# A helical minibinder against the VWFC domain of Sog

The target was a VWFC domain of Sog, a dorsal-ventral patterning protein from Drosophila melanogaster.

Target sequence: RGCRLGEQFHPAGASWHPFLPPNGFDTCTTCSCDPLTLEIRCPRLVCPPLQCSEKLAYRPDKKACCKICP

Starting binder: SLSAEERRRLREEWIEQVTPMVIRELERHGLDLTPEEIREVAEIYVIYDASPAIELGLLYSQLSPEEKEEFEKSSENIPYYARQILKARAARQ

A model of the two together, with the target as the first chain:
């Protein structure tokens, strides 16, 4: 059992990020295959407003979706 | 929160509404897909890139011009989805 998306198959309960080869995984988007409904959902993380100027903001690691303030 | 049935309905309408954009992008990149494969690309595109609007209960046609412009930046993803389908097609031959 699982979810089909184009040529992709995801087992029930799986989670993944979309893969976009030149940029890699889109870590702001997390998809899941609901184990009961077999529905794919892909919510996108909404980053909170920065509490500092953009010049000070940074991503804590290469895979982080959102910037944070020091 | 939307029911699964409502989400499915919005996805179907989104697919129909963005298919002309998908076709234009595939032509611009010289990617030759069948009508069924084009529908598969549009489905992937909607699920991956239109979900934020769908979760708000919005259709593409209901987006403001500014929201459409922001959404349309994701059209750069379309050739990657198409190439996945073409790769699978080649593997079956």
């Amino acid at each position: 059992r699982g979810c089909r998306l184009g040529e992709q198959f995801h087992p029930a309960g799986a989670s993944w990020h979309p893969f976009l080869p030149p940029n890699g995984f889109d870590t702001c988007t997390t998809c899941s295959c609901d184990p009961l409904t077999l529905e794919i959902r892909c919510p996108r993380l909404v980053c909170p407003p920065l509490q500092c100027s953009e010049k000070l903001a940074y991503r804590p690691d290469k895979k982080a979706c959102c910037k944070i303030c020091p | 929160s939307l029911s699964a049935e409502e989400r499915r309905r919005l996805r179907e309408e989104w697919i129909e509404q963005v298919t002309p954009m998908v076709i234009r992008e595939l032509e611009r990149h010289g990617l030759d897909l069948t009508p069924e494969e084009i529908r598969e690309v549009a489905e992937i595109y909607v699920i991956y890139d239109a979900s934020p609007a769908i979760e708000l209960g919005l259709l593409y046609s209901q987006l403001s011009p500014e929201e459409k412009e922001e959404f349309e930046k994701s059209s750069e993803n379309i050739p990657y989805y198409a190439r996945q389908i073409l790769k699978a097609r080649a593997a079956r031959q």

The 93-residue starting design laid its second helix across the target, with I44, I47 and Y48 gathered around target L5, and E55 forming a salt bridge with target R41. Arginines in helix 1 reached target E39 and I40, while helix 3 met the target loop from L20 to P22. All structures and binding outcomes described here were estimated by computation, and none was measured.

## P52N

Binder P52, in helix 2, rested against target R44. The prediction for P52N was better binding.

The asparagine kept that contact and added a hydrogen bond to the R44 backbone. This bond may explain the gain, as may removing a proline from a helix. The variant became the reference, the design on which further substitutions were made and against which they were judged.

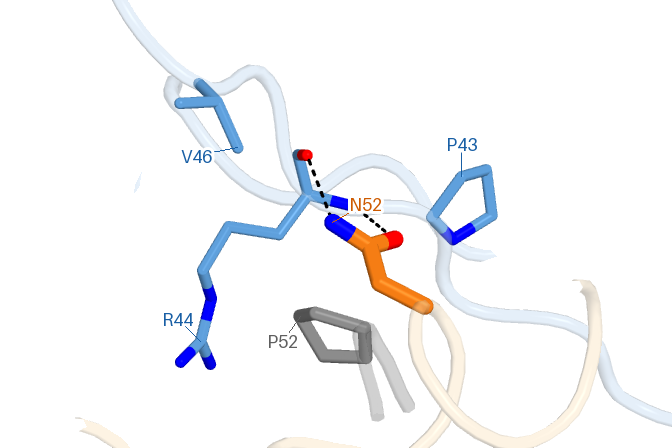
P52N beside target P43, R44 and V46, with the old side chain gray, the new one orange and target residues blue. Throughout, dashed lines are the polar contacts of just the one model drawn; the discussion ignores those that don't recur across predictions.

## S51N and N77H

Binder S51, in helix 2, hydrogen-bonded to the backbone of target C42, and N77, in helix 3, grazed target L20. Adding S51N and N77H was expected to tighten binding.

N51 kept the bond and also reached target P43, while H77 settled more fully against L20. Closer packing probably helped, though neither substitution can be credited alone. Both were carried forward.

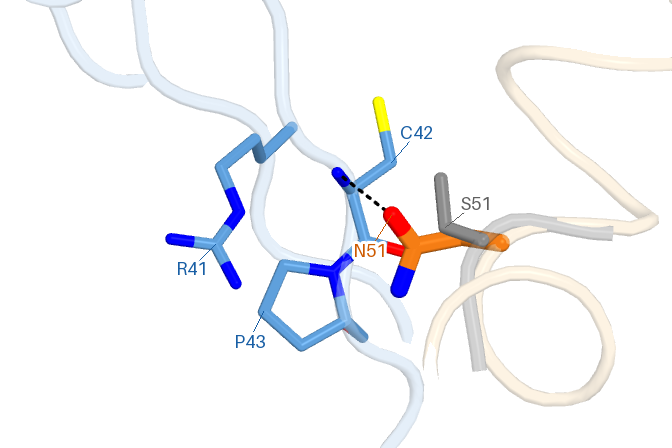
S51N beside target R41, C42 and P43.

## E43R, Y48L, D49H and Q84E

In helix 2, E43 had no lasting contact, Y48 lay against target L5, P18, C31 and C42 and hydrogen-bonded to W16 and R44, and D49 paired with target R44. Q84, in helix 3, brushed target E7 and Q8. Given these four substitutions, slightly improved binding was expected.

R43 bonded to the backbone of target R4, and H49 traded the salt bridge for contact with target L20. L48 retained only target L5 and P18, and E84 stayed marginal. Binder E40 and H77 gained bonds to the backbones of target G6 and P21, respectively. The additions apparently just outweighed the losses, and this variant became the reference.

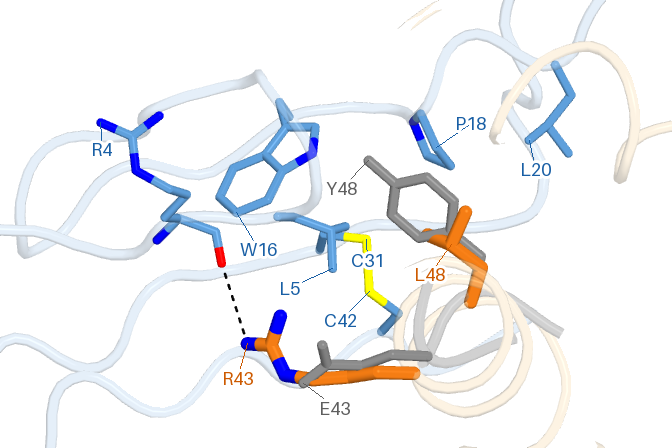
Y48L and E43R with target R4, L5, W16, P18, L20, C31 and C42.

## R43E, I44F, N51G and N52G

Binder R43, N51 and N52 bonded to the target backbone at R4, C42 and R44, respectively, and I44 covered target L5 and G6. With all four replaced, the binder was predicted to be far weaker than the reference.

Those bonds vanished, F44 touched only L5, and binder E40 left G6 and lay near the like-charged target E7. Lost anchors, a bulkier ring and helix-loosening glycines could all have contributed. The variant was discarded.

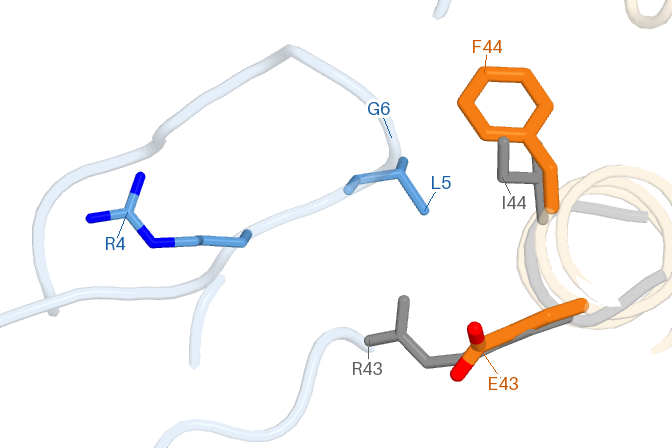
I44F and R43E beside target R4, L5 and G6.

## N51S

Binder N51 bonded to target C42 and touched P43. As a result of N51S, predicted affinity was neither gained nor lost.

Serine kept the backbone bond but gave up P43, while binder I47 and L48 reached C42. The P43 contact thus seemed dispensable here. The reference kept N51.

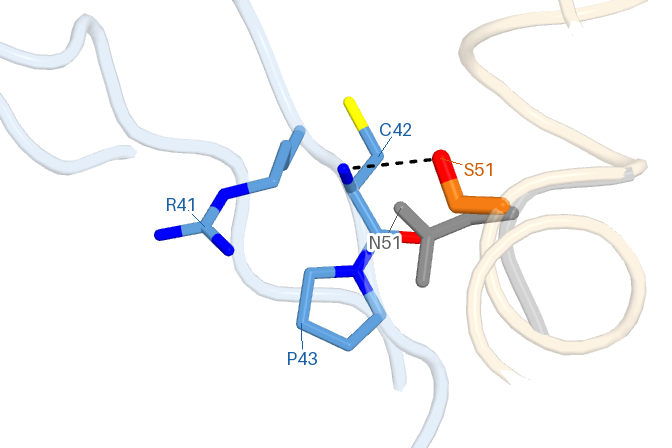
N51S beside target R41, C42 and P43.

## R7Q, E40N, I47Y and E76H

Binder R7 formed a salt bridge with target E39, E40 bonded to target G6, I47 lay against target L5 and I40, and E76, in helix 3, skimmed target N23. The computed outcome of the four substitutions was no real change in binding.

Q7 and N40 lost steady contact, and H76 stayed peripheral. Y47 preserved the packing and hydrogen-bonded to target E39, perhaps offsetting the losses. The reference stood.

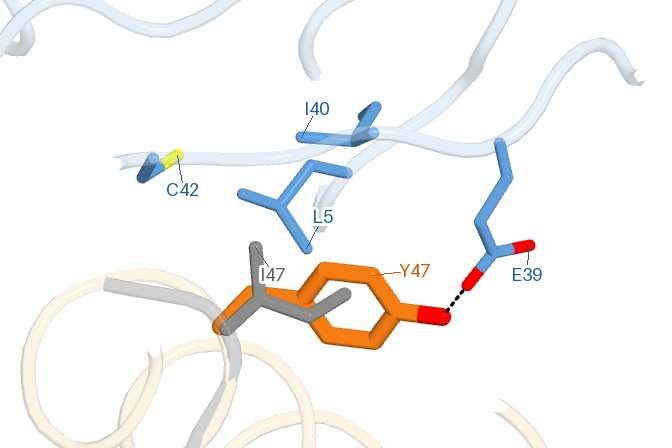
I47Y with target L5, E39, I40 and C42.

## L48Y, N51G, N52G and E55D

Binder L48 touched target L5 and P18, the two asparagines held the target backbone, and E55 paired with target R41. For this set of substitutions, the prediction was no appreciable difference.

The glycines made no lasting contact, but Y48 extended to target C31 and C42, and D55 kept the salt bridge. The broader packing may have compensated, and the glycines alone probably did not explain the earlier large loss. None of these substitutions was kept.

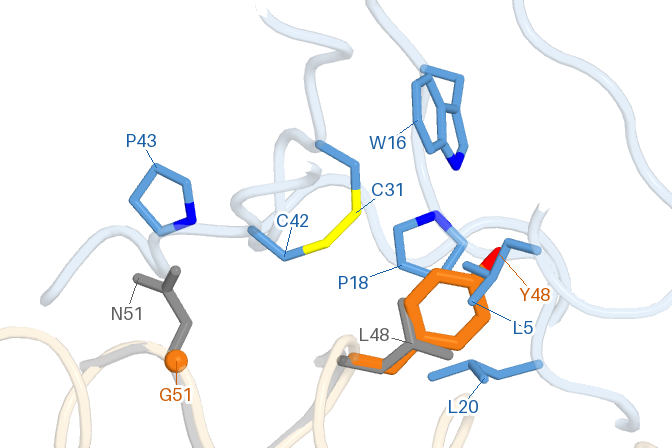
L48Y and N51G with target L5, W16, P18, L20, C31, C42 and P43.

## N51S and P65E

Binder N51 contacted target C42 and P43, whereas P65, in helix 3, had no steady partner. Adding N51S and P65E was expected to leave binding much the same.

Serine again held the C42 backbone, and E65 did not engage the target, consistent with the result for N51S alone. The reference was unchanged.

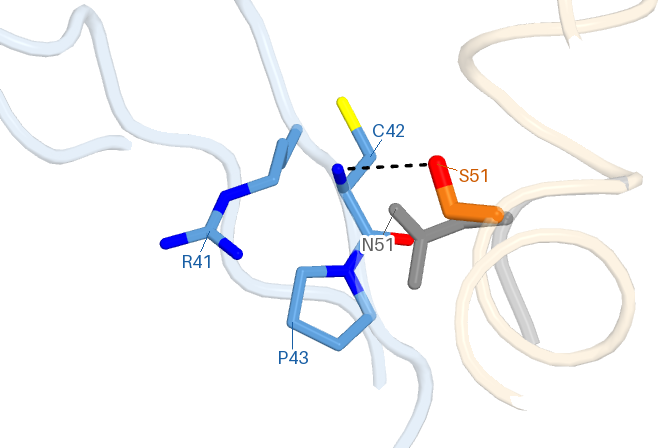
N51S with target R41, C42 and P43.

## I47L

Binder I47 spanned target L5 and I40. Given I47L, essentially unaltered binding was expected.

Leucine retained only I40, binder L48 exchanged target L5 for C42, and binder R11 lost its bond to the I40 backbone. This hydrophobic patch appeared to tolerate some repacking. I47 was retained.

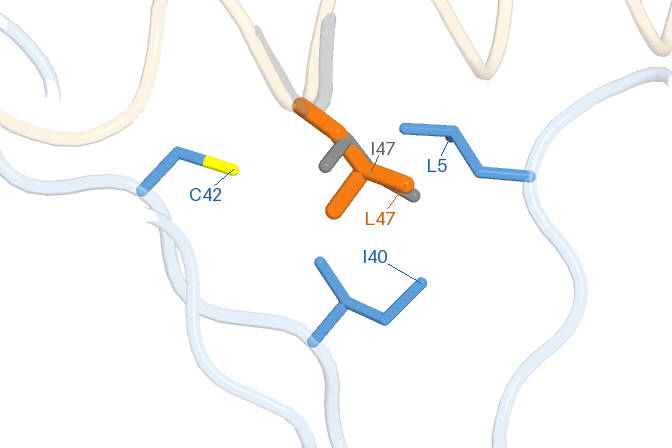
I47L beside target L5, I40 and C42.

## E55Q and R92H

Binder E55 paired with target R41, while R92, in helix 3, only grazed target E7. The binder with E55Q and R92H was predicted to be far weaker than the reference.

It could not be placed reliably on the target, so its contacts were unknown. Losing the negative charge opposite R41 was a plausible cause, since the variant with D55 had held up, but R92H could also have mattered. Both were dropped.

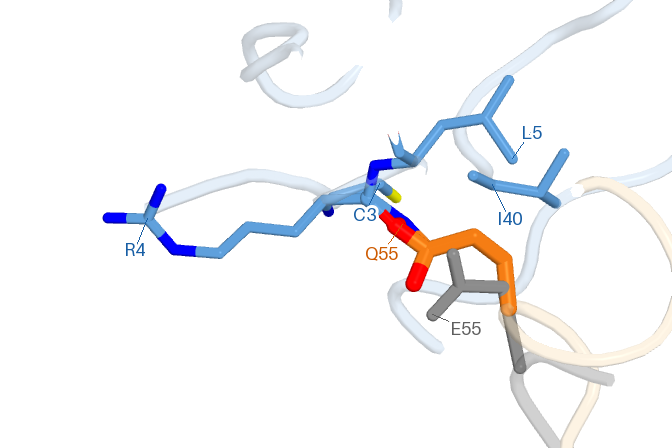
E55Q, with the old binder laid onto the new pose, and target C3, R4, L5 and I40.

## L48Y and H77S

Binder L48 met target L5 and P18, and H77 leaned on target L20 while bonding to the P21 backbone. With L48Y and H77S, modelled affinity neither rose nor fell appreciably.

Y48 added target L20, C31 and C42 and a hydrogen bond to Q8. S77 kept the P21 bond but lost L20, so packing may simply have been redistributed. The reference stood.

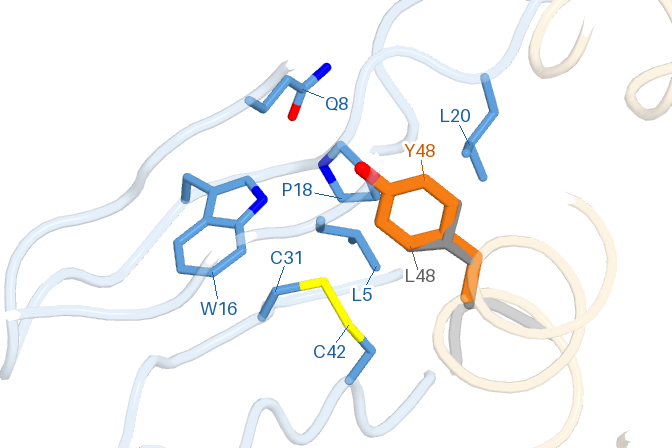
L48Y with target L5, Q8, W16, P18, L20, C31 and C42.

## Q17E and L48Y

Binder Q17, in helix 1, had no stable contact, and L48 rested on target L5 and P18. The predicted outcome of Q17E and L48Y was no real change.

E17 found no partner, while Y48 again added target L20, C31 and C42. The contacts did not explain why this wider footprint brought no gain. Neither substitution was kept.

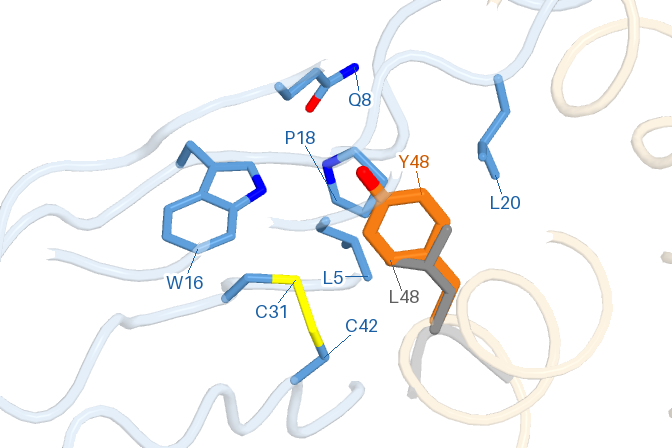
L48Y among target L5, Q8, W16, P18, L20, C31 and C42.

## E40N and N52Q

Binder E40 and N52 bonded to the backbones of target G6 and R44, respectively. For E40N with N52Q, the prediction was far worse binding.

No dependable arrangement of the complex emerged. E40N had been tolerated in another combination, which cast suspicion on N52Q. Because glycine had also once been tolerated at 52, a poor fit of the longer glutamine, or a joint effect of the pair, seemed likelier than the loss of one bond. The variant was discarded.

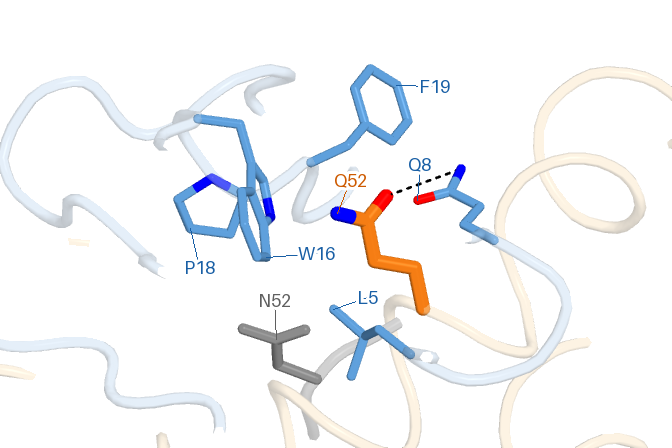
N52Q, with the old binder laid onto the new pose, and target L5, Q8, W16, P18 and F19.

## N51Y

Binder N51 held the backbone of target C42 and lay against P43. Adding N51Y was expected to make little difference to binding.

Tyrosine covered target R41, C42 and P43 and hydrogen-bonded to R41, while binder E55 lost its salt bridge. One way of engaging R41 may have replaced another. The substitution was not kept.

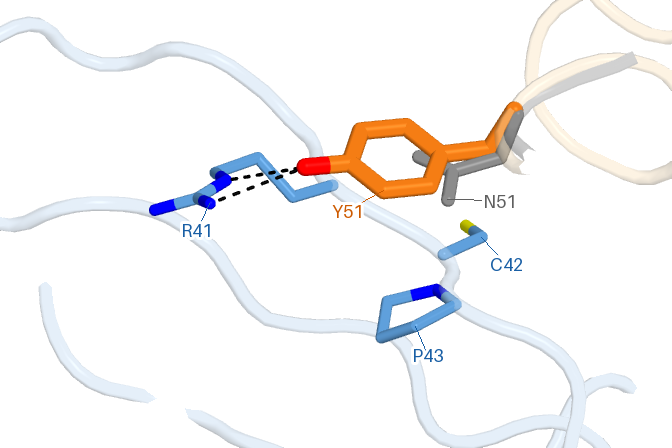
N51Y beside target R41, C42 and P43.

## What the target wants from a binder

The best design was the third variant, which carried E43R, Y48L, D49H, S51N, P52N, N77H and Q84E. It was predicted to bind far better than the starting design, through a confidently modelled interface.

Final binder: SLSAEERRRLREEWIEQVTPMVIRELERHGLDLTPEEIREVARIYVILHANNAIELGLLYSQLSPEEKEEFEKSSEHIPYYAREILKARAARQ

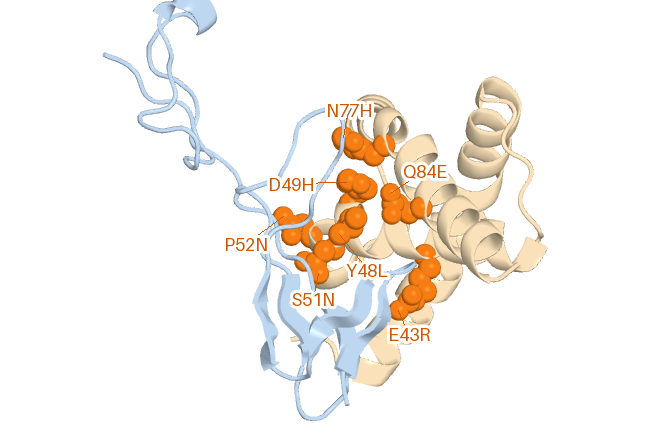
The final complex, with the target pale blue, the binder pale orange and side chains that differ from the start as orange spheres.

The predictions favored a hydrophobic face on helix 2, with binder positions 44, 47 and 48 covering target L5, P18 and I40. Isoleucine or leucine served at 47, as did tyrosine in one combination, and leucine or tyrosine served at 48. Binder H49, H77, Y80 and Y81 extended the packing to target L20 and P21.

Around this center, the predictions favored polar side chains that reached the target backbone, at binder positions 40, 43, 51, 52 and 77. Asparagine in place of proline at 52 was the only gain traced to a single substitution, whereas 51 accepted asparagine, serine or tyrosine. An acidic residue at 55 complemented target R41, and the helix 1 arginines complemented target E39.

The predictions argued against E55Q with R92H, against E40N with N52Q, and against removing several backbone anchors while enlarging residue 44. Each warning applies to the combination, since none of those substitutions was tried alone.